Engineer: The target is a DUF982 domain-containing protein from Rhizobium: MFSTGDWTFGLEIWLPGIPNPIDIRGTDEASALLAEKWPVTFGSAFERALSTCAAVLDGTMPPDSAKRALIDAAEAVGIPWMDRVYHVPSRSDVAARSSSINYSH

The starting antibody Fv, numbered sequentially along each chain, is: VH: QVQLVQSGAEVKKPGASVKVSCKAFGYTFTDYGMHWVRQAPGQGLEWVGWINPDSGNTNYAQKFQGRVTMTRDTSISTAYMELSRLRSDDTAVYYCARGDYSDTYSDIWGQGTMVTVSS VL: DIQMTQSPSSVSASVGDRVTIACRASESVITLLNWYQQRPGKAPQLLIYAASKLGSGVPSRFSGSGSGTDFTLTINSLQPEDFATYYCQQGLSLPLTFGGGTKLEIK

Predicted starting complex, target first:
């Protein structure tokens, strides 16, 4: 039985016709995106992404499997994506940041 | 190395059925969808339908709904298309074509199977 | 259904020429537009996918462009082996649909 929680790293996806990226943190959000907003709703990559999300939510696959399947579905139809990595300021970052600030979203 | 090999030509009478096979070589059969596309003599290409070999899920063009059945046997890496209640305007070359991972285009095509329907 | 209109239906050109073929979709297909080459008596072969990406082993003299509804296939420096019929195909929605084809004849 695998965890059903968030992915190791989040994902940003740029859907056609939507100017801002969509931030996806985990499998429930990925499943909703596929069901509600995906531009191509047929084919092996799409079906595999849905079935992998279902398996992750059932606890029979690890959460990052759904992230990989969503990325594969995005690449299959030319949807841009990028990893979302959080940068949390450290004590040394705060002390040194008179010139800049880096924050996670 | 990667190829699709289809069954041989068929001659049928109106009202009969035909079943065309498409055997896959050189790749994992269940990783890619299979399209079926036909071409009447001297005409363009017409999509018939698609099957996901992993799940067995299918989608058919509306004009074939109720007359076409697409199946597969994963143990021998073979897809099938059966068309029933044949008419003379079903005379065409029938191609199987492997979809890409998205199934939005086809990168490998079978050699085609001529199906002739004549009274 | 998304209708695909190709033009011209045929074209005659000489070896070394630059040839363009147009494809128009009845509604936006984003960049999910593909091109196939079909030589007489043979199965179609993938040429261009996703509007502009070359299929495996396809010579660089072939290029595709466009997005939305209007797409172009270009053959730079036409070769004798390019004598064929060319089809566009949209991959956005089922049923998948093809243009009517453009027959390229080499003088």
């Amino acid at each position: 039985m695998f965890s059903t929680g968030d992915w190791t790293f989040g994902l940003e996806i740029w859907l056609p016709g939507i100017p801002n990226p969509i931030d996806i943190r985990g499998t429930d959000e990925a499943s909703a995106l596929l069901a509600e907003k995906w531009p191509v709703t047929f084919g092996s990559a799409f079906e595999r992404a849905l079935s992998t999300c279902a398996a992750v939510l059932d606890g029979t696959m690890p959460p990052d499997s759904a992230k990989r399947a969503l990325i594969d579905a995005a690449e299959a139809v030319g949807i841009p994506w990028m990893d979302r990595v959080y940068h949390v300021p450290s004590r040394s970052d705060v002390a040194a940041r008179s010139s800049s600030i880096n924050y996670s979203h | 190395q990667v190829q699709l090999v289809q069954s041989g030509a068929e001659v049928k009478k109106p009202g009969a059925s035909v079943k065309v096979s498409c055997k896959a070589f050189g790749y994992t059969f269940t990783d890619y969808g299979m399209h079926w596309v036909r071409q009447a003599p001297g005409q363009g290409l017409e999509w018939v339908g698609w099957i996901n070999p992993d799940s067995g899920n299918t989608n058919y063009a509306q004009k074939f709904q109720g007359r076409v059945t697409m199946t597969r046997d994963t143990s021998i890496s073979t897809a099938y298309m059966e068309l029933s209640r044949l008419r003379s305007d079903d005379t065409a070359v029938y191609y199987c074509a492997r979809g890409d991972y998205s199934d939005t285009y086809s990168d490998i095509w079978g050699q085609g199977t001529m199906v002739t329907v004549s009274s | 259904d998304i209708q695909m209109t190709q033009s011209p239906s045929s074209v005659s050109a000489s070896v070394g020429d630059r040839v363009t073929i147009a494809c128009r979709a009845s509604e936006s297909v984003i960049t999910l537009l593909n091109w196939y080459q079909q030589r007489p008596g043979k199965a179609p072969q993938l040429l261009i996918y996703a509007a502009s990406k070359l299929g495996s082993g396809v010579p660089s003299r072939f290029s595709g462009s466009g997005s939305g509804t209007d797409f172009t296939l270009t053959i730079n420096s036409l070769q004798p082996e390019d004598f064929a019929t060319y089809y566009c195909q949209q991959g956005l929605s089922l049923p998948l649909t093809f243009g009517g084809g453009t027959k390229l004849e080499i003088k």

How does it sit?

Analyst: All structures and binding effects here are computed, not measured. Heavy-chain W50, N52 and N57 meet target E47, while heavy-chain G33 and D103 hydrogen-bond to target S44. Heavy-chain T104 and light-chain L94 and L96 gather around target F42.

Engineer: Would ordering light-chain L32V give me a better binder?

Analyst: No, a worse one is predicted. This CDR-L1 leucine rests against target V77. Valine may be too short to reach, but the variant has no reliable pose to check.

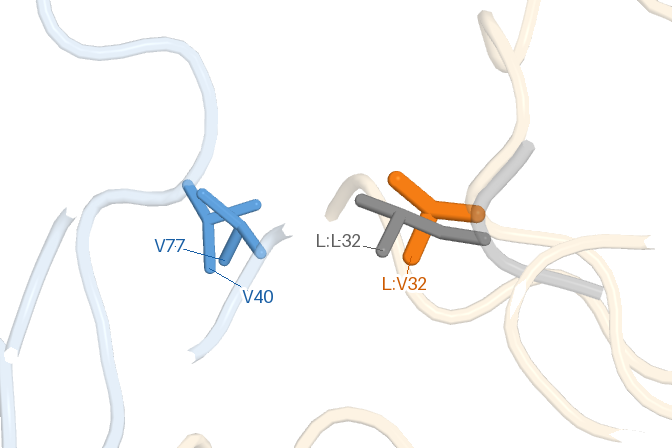
Light-chain L32V near target V40 and V77, with the old side chain gray, the new one orange and target residues blue. Each close-up shows one of several predicted models, with close polar atoms joined by dashes; the discussion ignores those that don't recur across predictions.

Engineer: Are heavy-chain Y32N and D54E with light-chain I30L an upgrade or a downgrade?

Analyst: A predicted upgrade, making this the parent, the design to beat. In CDR-H2, the longer E54 reaches a salt bridge with target R48, and S55 gains a hydrogen bond to target E47. Heavy-chain 32 still grazes target S44, and light-chain 30 still meets target P16. The bridge plausibly helps, but no change is isolated.

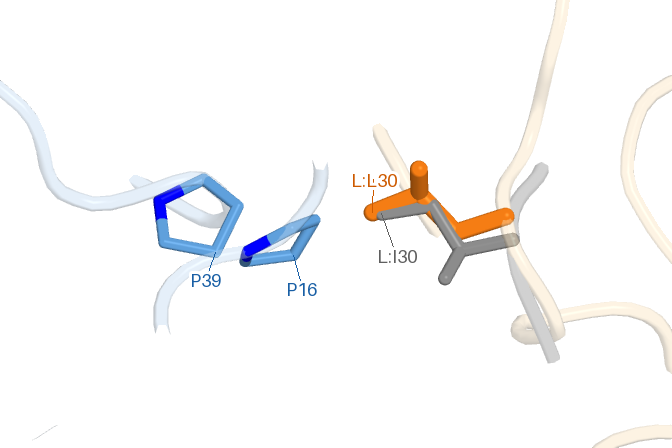
Light-chain I30L beside target P16 and P39.

Engineer: Would heavy-chain N32S with light-chain S93T and L94I bind more weakly than the parent, or more strongly?

Analyst: Probably neither; predicted binding is roughly equal, so the parent stays. These conservative changes preserve their contacts with target S44 and F42. Heavy-chain S102 loses its hydrogen bond to target A76, and heavy-chain T104 its packing against target F42, without evident net cost.

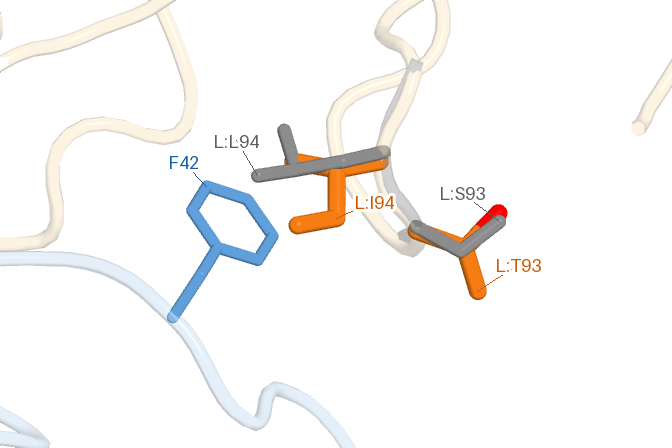
Light-chain L94I and S93T beside target F42.

Engineer: Should heavy-chain S55D and S102D with light-chain L30Q go into affinity maturation?

Analyst: No; they are predicted to undermine binding severely, and no dependable pose emerges. In the parent, the serines hydrogen-bond to target E47 and the A76 backbone, and the leucine covers target P16. Charge repulsion near E47 or lost hydrophobic contact could contribute.

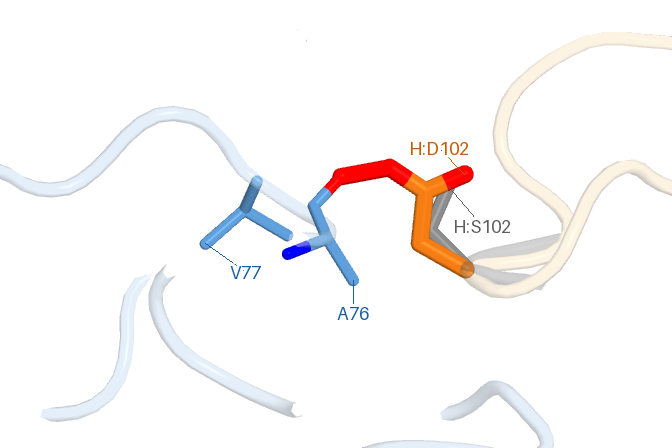
Heavy-chain S102D near target A76 and V77.

Engineer: Does heavy-chain D103Y with light-chain K53Y compromise recognition?

Analyst: Yes, predicted recognition suffers greatly, leaving the pose uncertain. D103, in CDR-H3, fits against target G43 and hydrogen-bonds to both backbone and side chain of target S44. Light-chain K53 has no stable contact, so I suspect the bulky ring at 103, though this trial cannot separate them.

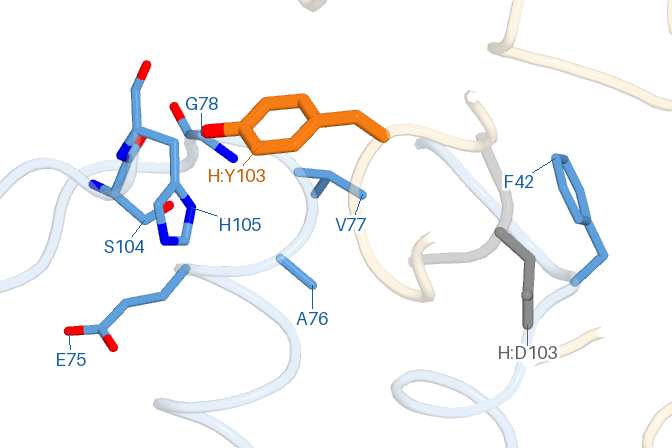
Heavy-chain D103Y laid onto the earlier design's pose, with target residues including F42, A76 and V77.

Engineer: Would swapping the parent for heavy-chain P53I improve our hit?

Analyst: Yes, a predicted improvement, and it becomes the parent. Neither residue contacts the target steadily, and target E47 loses its bond to heavy-chain S55 and its packing with heavy-chain N57. Removing proline might relax CDR-H2, but the contacts don't explain the gain.

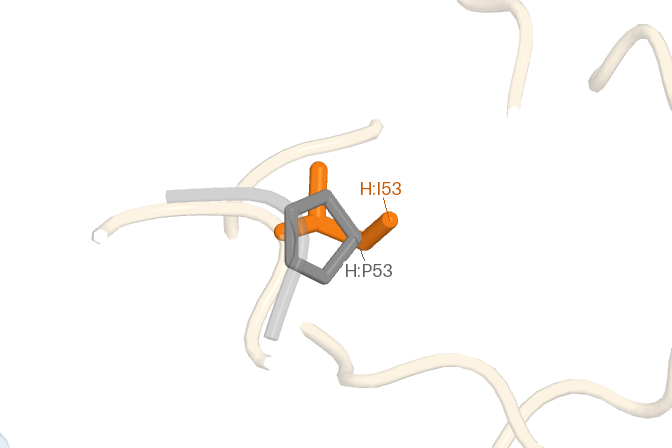
Heavy-chain P53I, with no target residue close enough to draw.

Engineer: Would ordering heavy-chain S106I get me a better binder?

Analyst: No, an equivalent one is expected, so the parent stays. Neither side chain at this CDR-H3 position holds a target contact, although nearby T104 picks up packing against target V40.

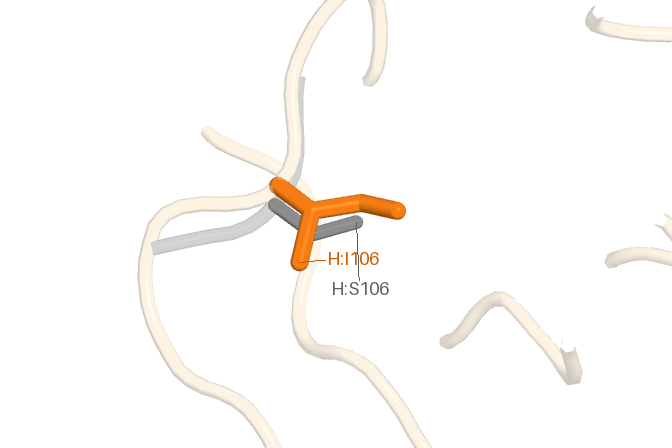
Heavy-chain S106I, with no target residue within drawing range.

Engineer: For binding, is light-chain L32W an upgrade or a downgrade?

Analyst: A predicted downgrade. The leucine now only brushes target V40, whereas tryptophan spreads across target P16, P39, V40 and V77. Those added contacts don't explain the loss. Since valine also fares worse, leucine's size and shape may suit this spot.

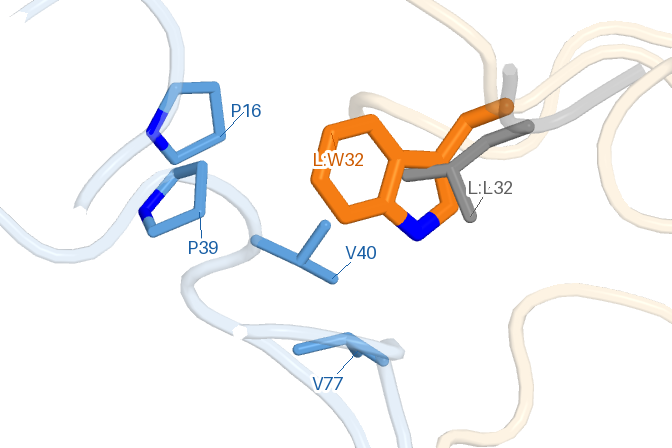
Light-chain L32W among target P16, P39, V40 and V77.

Engineer: Would heavy-chain W50N make binding weaker or stronger?

Analyst: Weaker, by prediction. The broad CDR-H2 ring lies against target G43 and E47. Small, polar asparagine makes no lasting contact, and new packing between heavy-chain N52 and target E47 apparently cannot compensate.

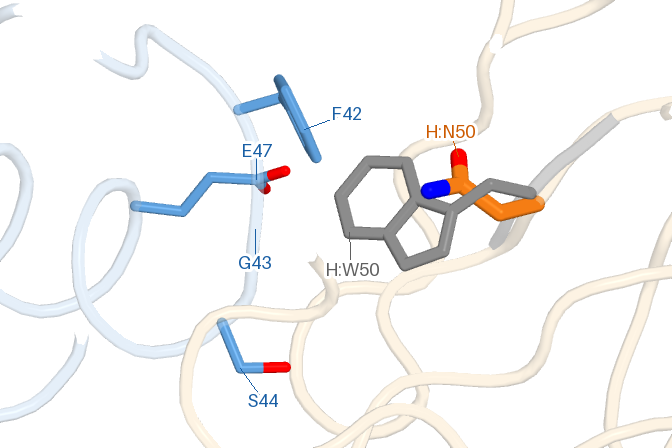
Heavy-chain W50N near target F42, G43, S44 and E47.

Engineer: Should light-chain L94Y go into the maturation round?

Analyst: No; computed binding falls sharply, and the variant cannot be placed reliably. This CDR-L3 leucine nestles against target F42. Isoleucine keeps that contact in an earlier trial, so the site may accept aliphatic side chains but lack room for tyrosine.

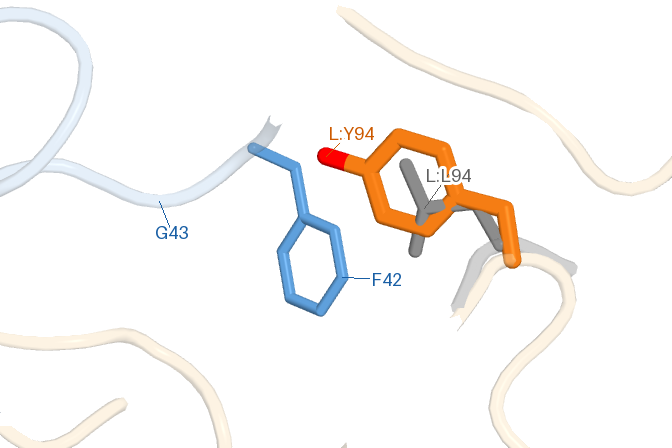
Light-chain L94Y beside target F42 and G43.

Engineer: Do heavy-chain S55Y and Y101K compromise recognition?

Analyst: No, predicted recognition improves, and both enter the parent. Where serine only skims target E47, tyrosine lies along the helix at target E47, R48 and S51. Position 101 keeps its backbone hydrogen bond with target A45, and heavy-chain T104 gains contact with target V40. The ring's coverage is a plausible cause, though not isolated.

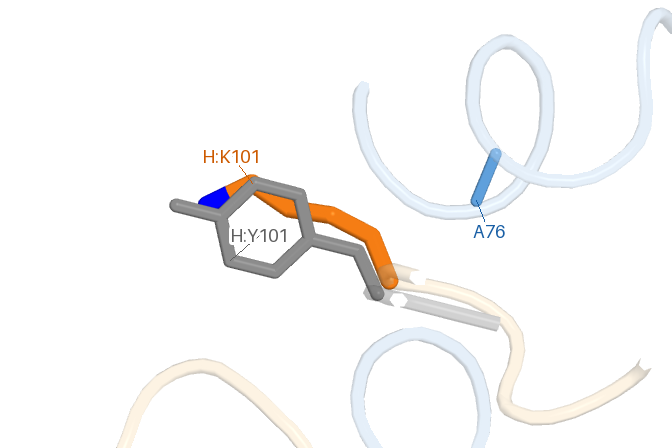
Heavy-chain Y101K near target A76.

Engineer: Would switching to heavy-chain E54R and N57Y with light-chain L92Q improve our hit?

Analyst: No, a predicted setback. Arginine replaces the salt bridge to target R48 with like-charge proximity, and tyrosine trades a hydrogen bond to target E47 for packing. Heavy-chain W50, Y55 and T104 also lose some contact. Glutamine's new bond to the target P39 backbone apparently cannot offset all that.

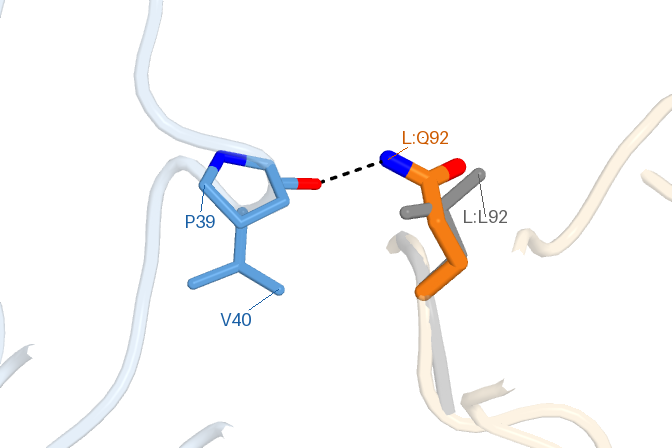
Light-chain L92Q beside target P39 and V40.

Engineer: Would ordering heavy-chain K101E with light-chain L30I give me a better binder?

Analyst: No, it is modelled as equivalent, so the parent stays. Position 101 bonds to target A45 through its backbone, which may be why charge reversal is tolerated. Isoleucine covers target P16 as leucine does.

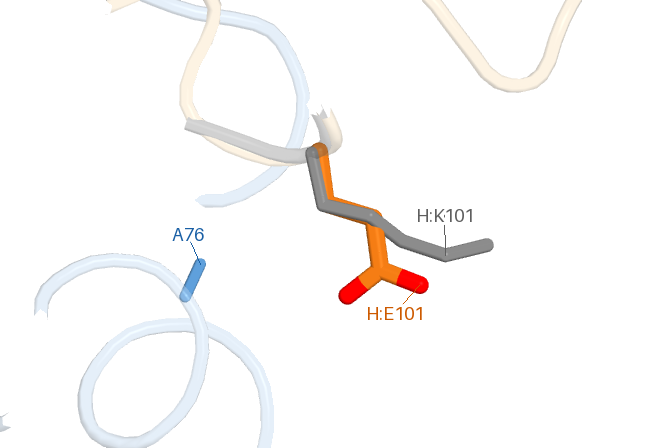
Heavy-chain K101E near target A76.

Engineer: Is heavy-chain N52Q with D103L an upgrade or a downgrade?

Analyst: A large predicted downgrade, without a trustworthy pose. Leucine cannot reproduce aspartate's hydrogen bonds to target S44, and the longer glutamine may misalign the bond to target E47. Either could be responsible.

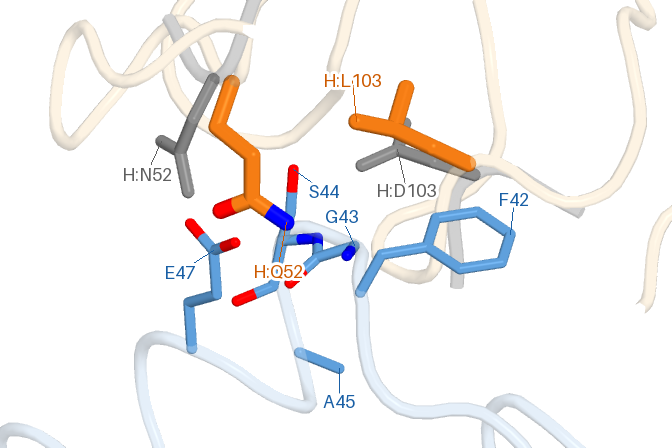
Heavy-chain D103L and N52Q laid onto the earlier design's pose, with target F42, G43, S44, A45 and E47.

Engineer: Would light-chain L96F bind more weakly than the parent, or more strongly?

Analyst: More weakly, the prediction says. This CDR-L3 leucine now has only glancing contact with target F42, while phenylalanine presses against it. Heavy-chain T104 shifts from target V40 to F42, so the added bulk may disturb the neighboring fit.

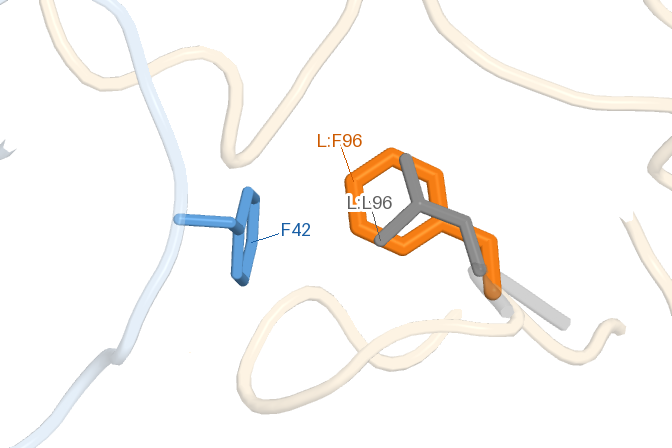
Light-chain L96F beside target F42.

Engineer: Would swapping in heavy-chain S102F improve our hit?

Analyst: No, a major setback is predicted. The CDR-H3 serine sits against target A76; phenylalanine also reaches target A45 and D72. However, heavy-chain W50 loses target E47 and heavy-chain Y55 loses target S51, suggesting the ring nudges CDR-H2 out of position.

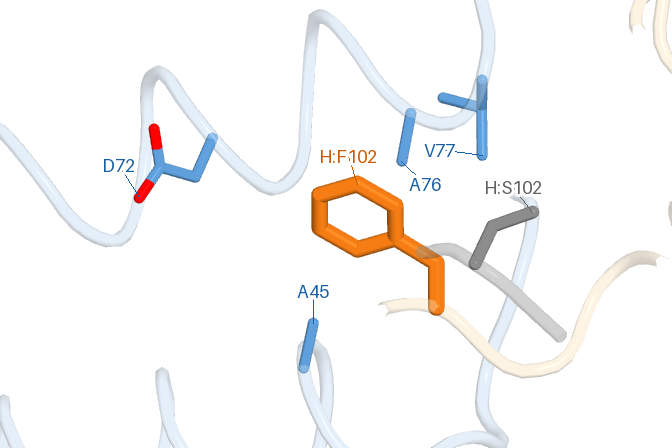
Heavy-chain S102F among target A45, D72, A76 and V77.

Engineer: Which design comes out best?

Analyst: The one carrying heavy-chain Y32N, P53I, D54E, S55Y and Y101K with light-chain I30L. It is predicted to bind far better than the start, with a confidently modelled interface: VH: QVQLVQSGAEVKKPGASVKVSCKAFGYTFTDNGMHWVRQAPGQGLEWVGWINIEYGNTNYAQKFQGRVTMTRDTSISTAYMELSRLRSDDTAVYYCARGDKSDTYSDIWGQGTMVTVSS VL: DIQMTQSPSSVSASVGDRVTIACRASESVLTLLNWYQQRPGKAPQLLIYAASKLGSGVPSRFSGSGSGTDFTLTINSLQPEDFATYYCQQGLSLPLTFGGGTKLEIK

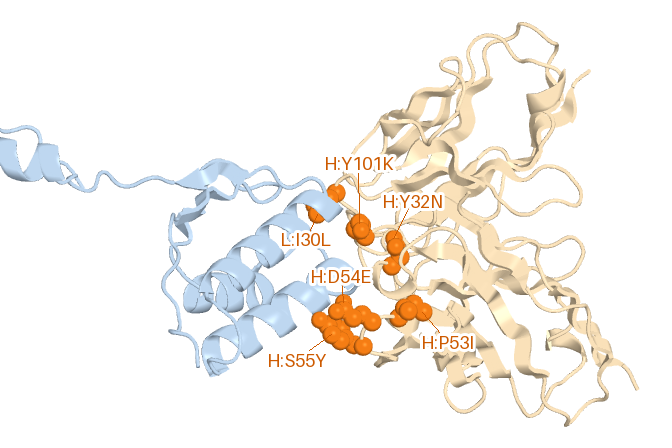
The whole final complex, with the target pale blue, the binder pale orange and side chains differing from the start as orange spheres.

Engineer: What does this target want from a binder?

Analyst: The predictions favor a polar grip on the target's S44 to S51 helix. On the heavy-chain side, that means D103 bonding to S44, asparagines 52 and 57 bonding to E47, and acidic D31 and E54 pairing with R48, with aromatic W50 and Y55 lying alongside. Heavy-chain 101 bonds through its backbone and accepts either charge, while 102 seems best left as serine. Light-chain 30 and 94 suit leucine or isoleucine against target P16 and F42.

They disfavor shrinking heavy-chain W50 or light-chain L32, and adding rings at heavy-chain 102 or light-chain 32, 94 and 96, even where contact grows. Replacing heavy-chain D103 or putting positive charge beside target R48 also looks risky, though that evidence comes only from combined changes.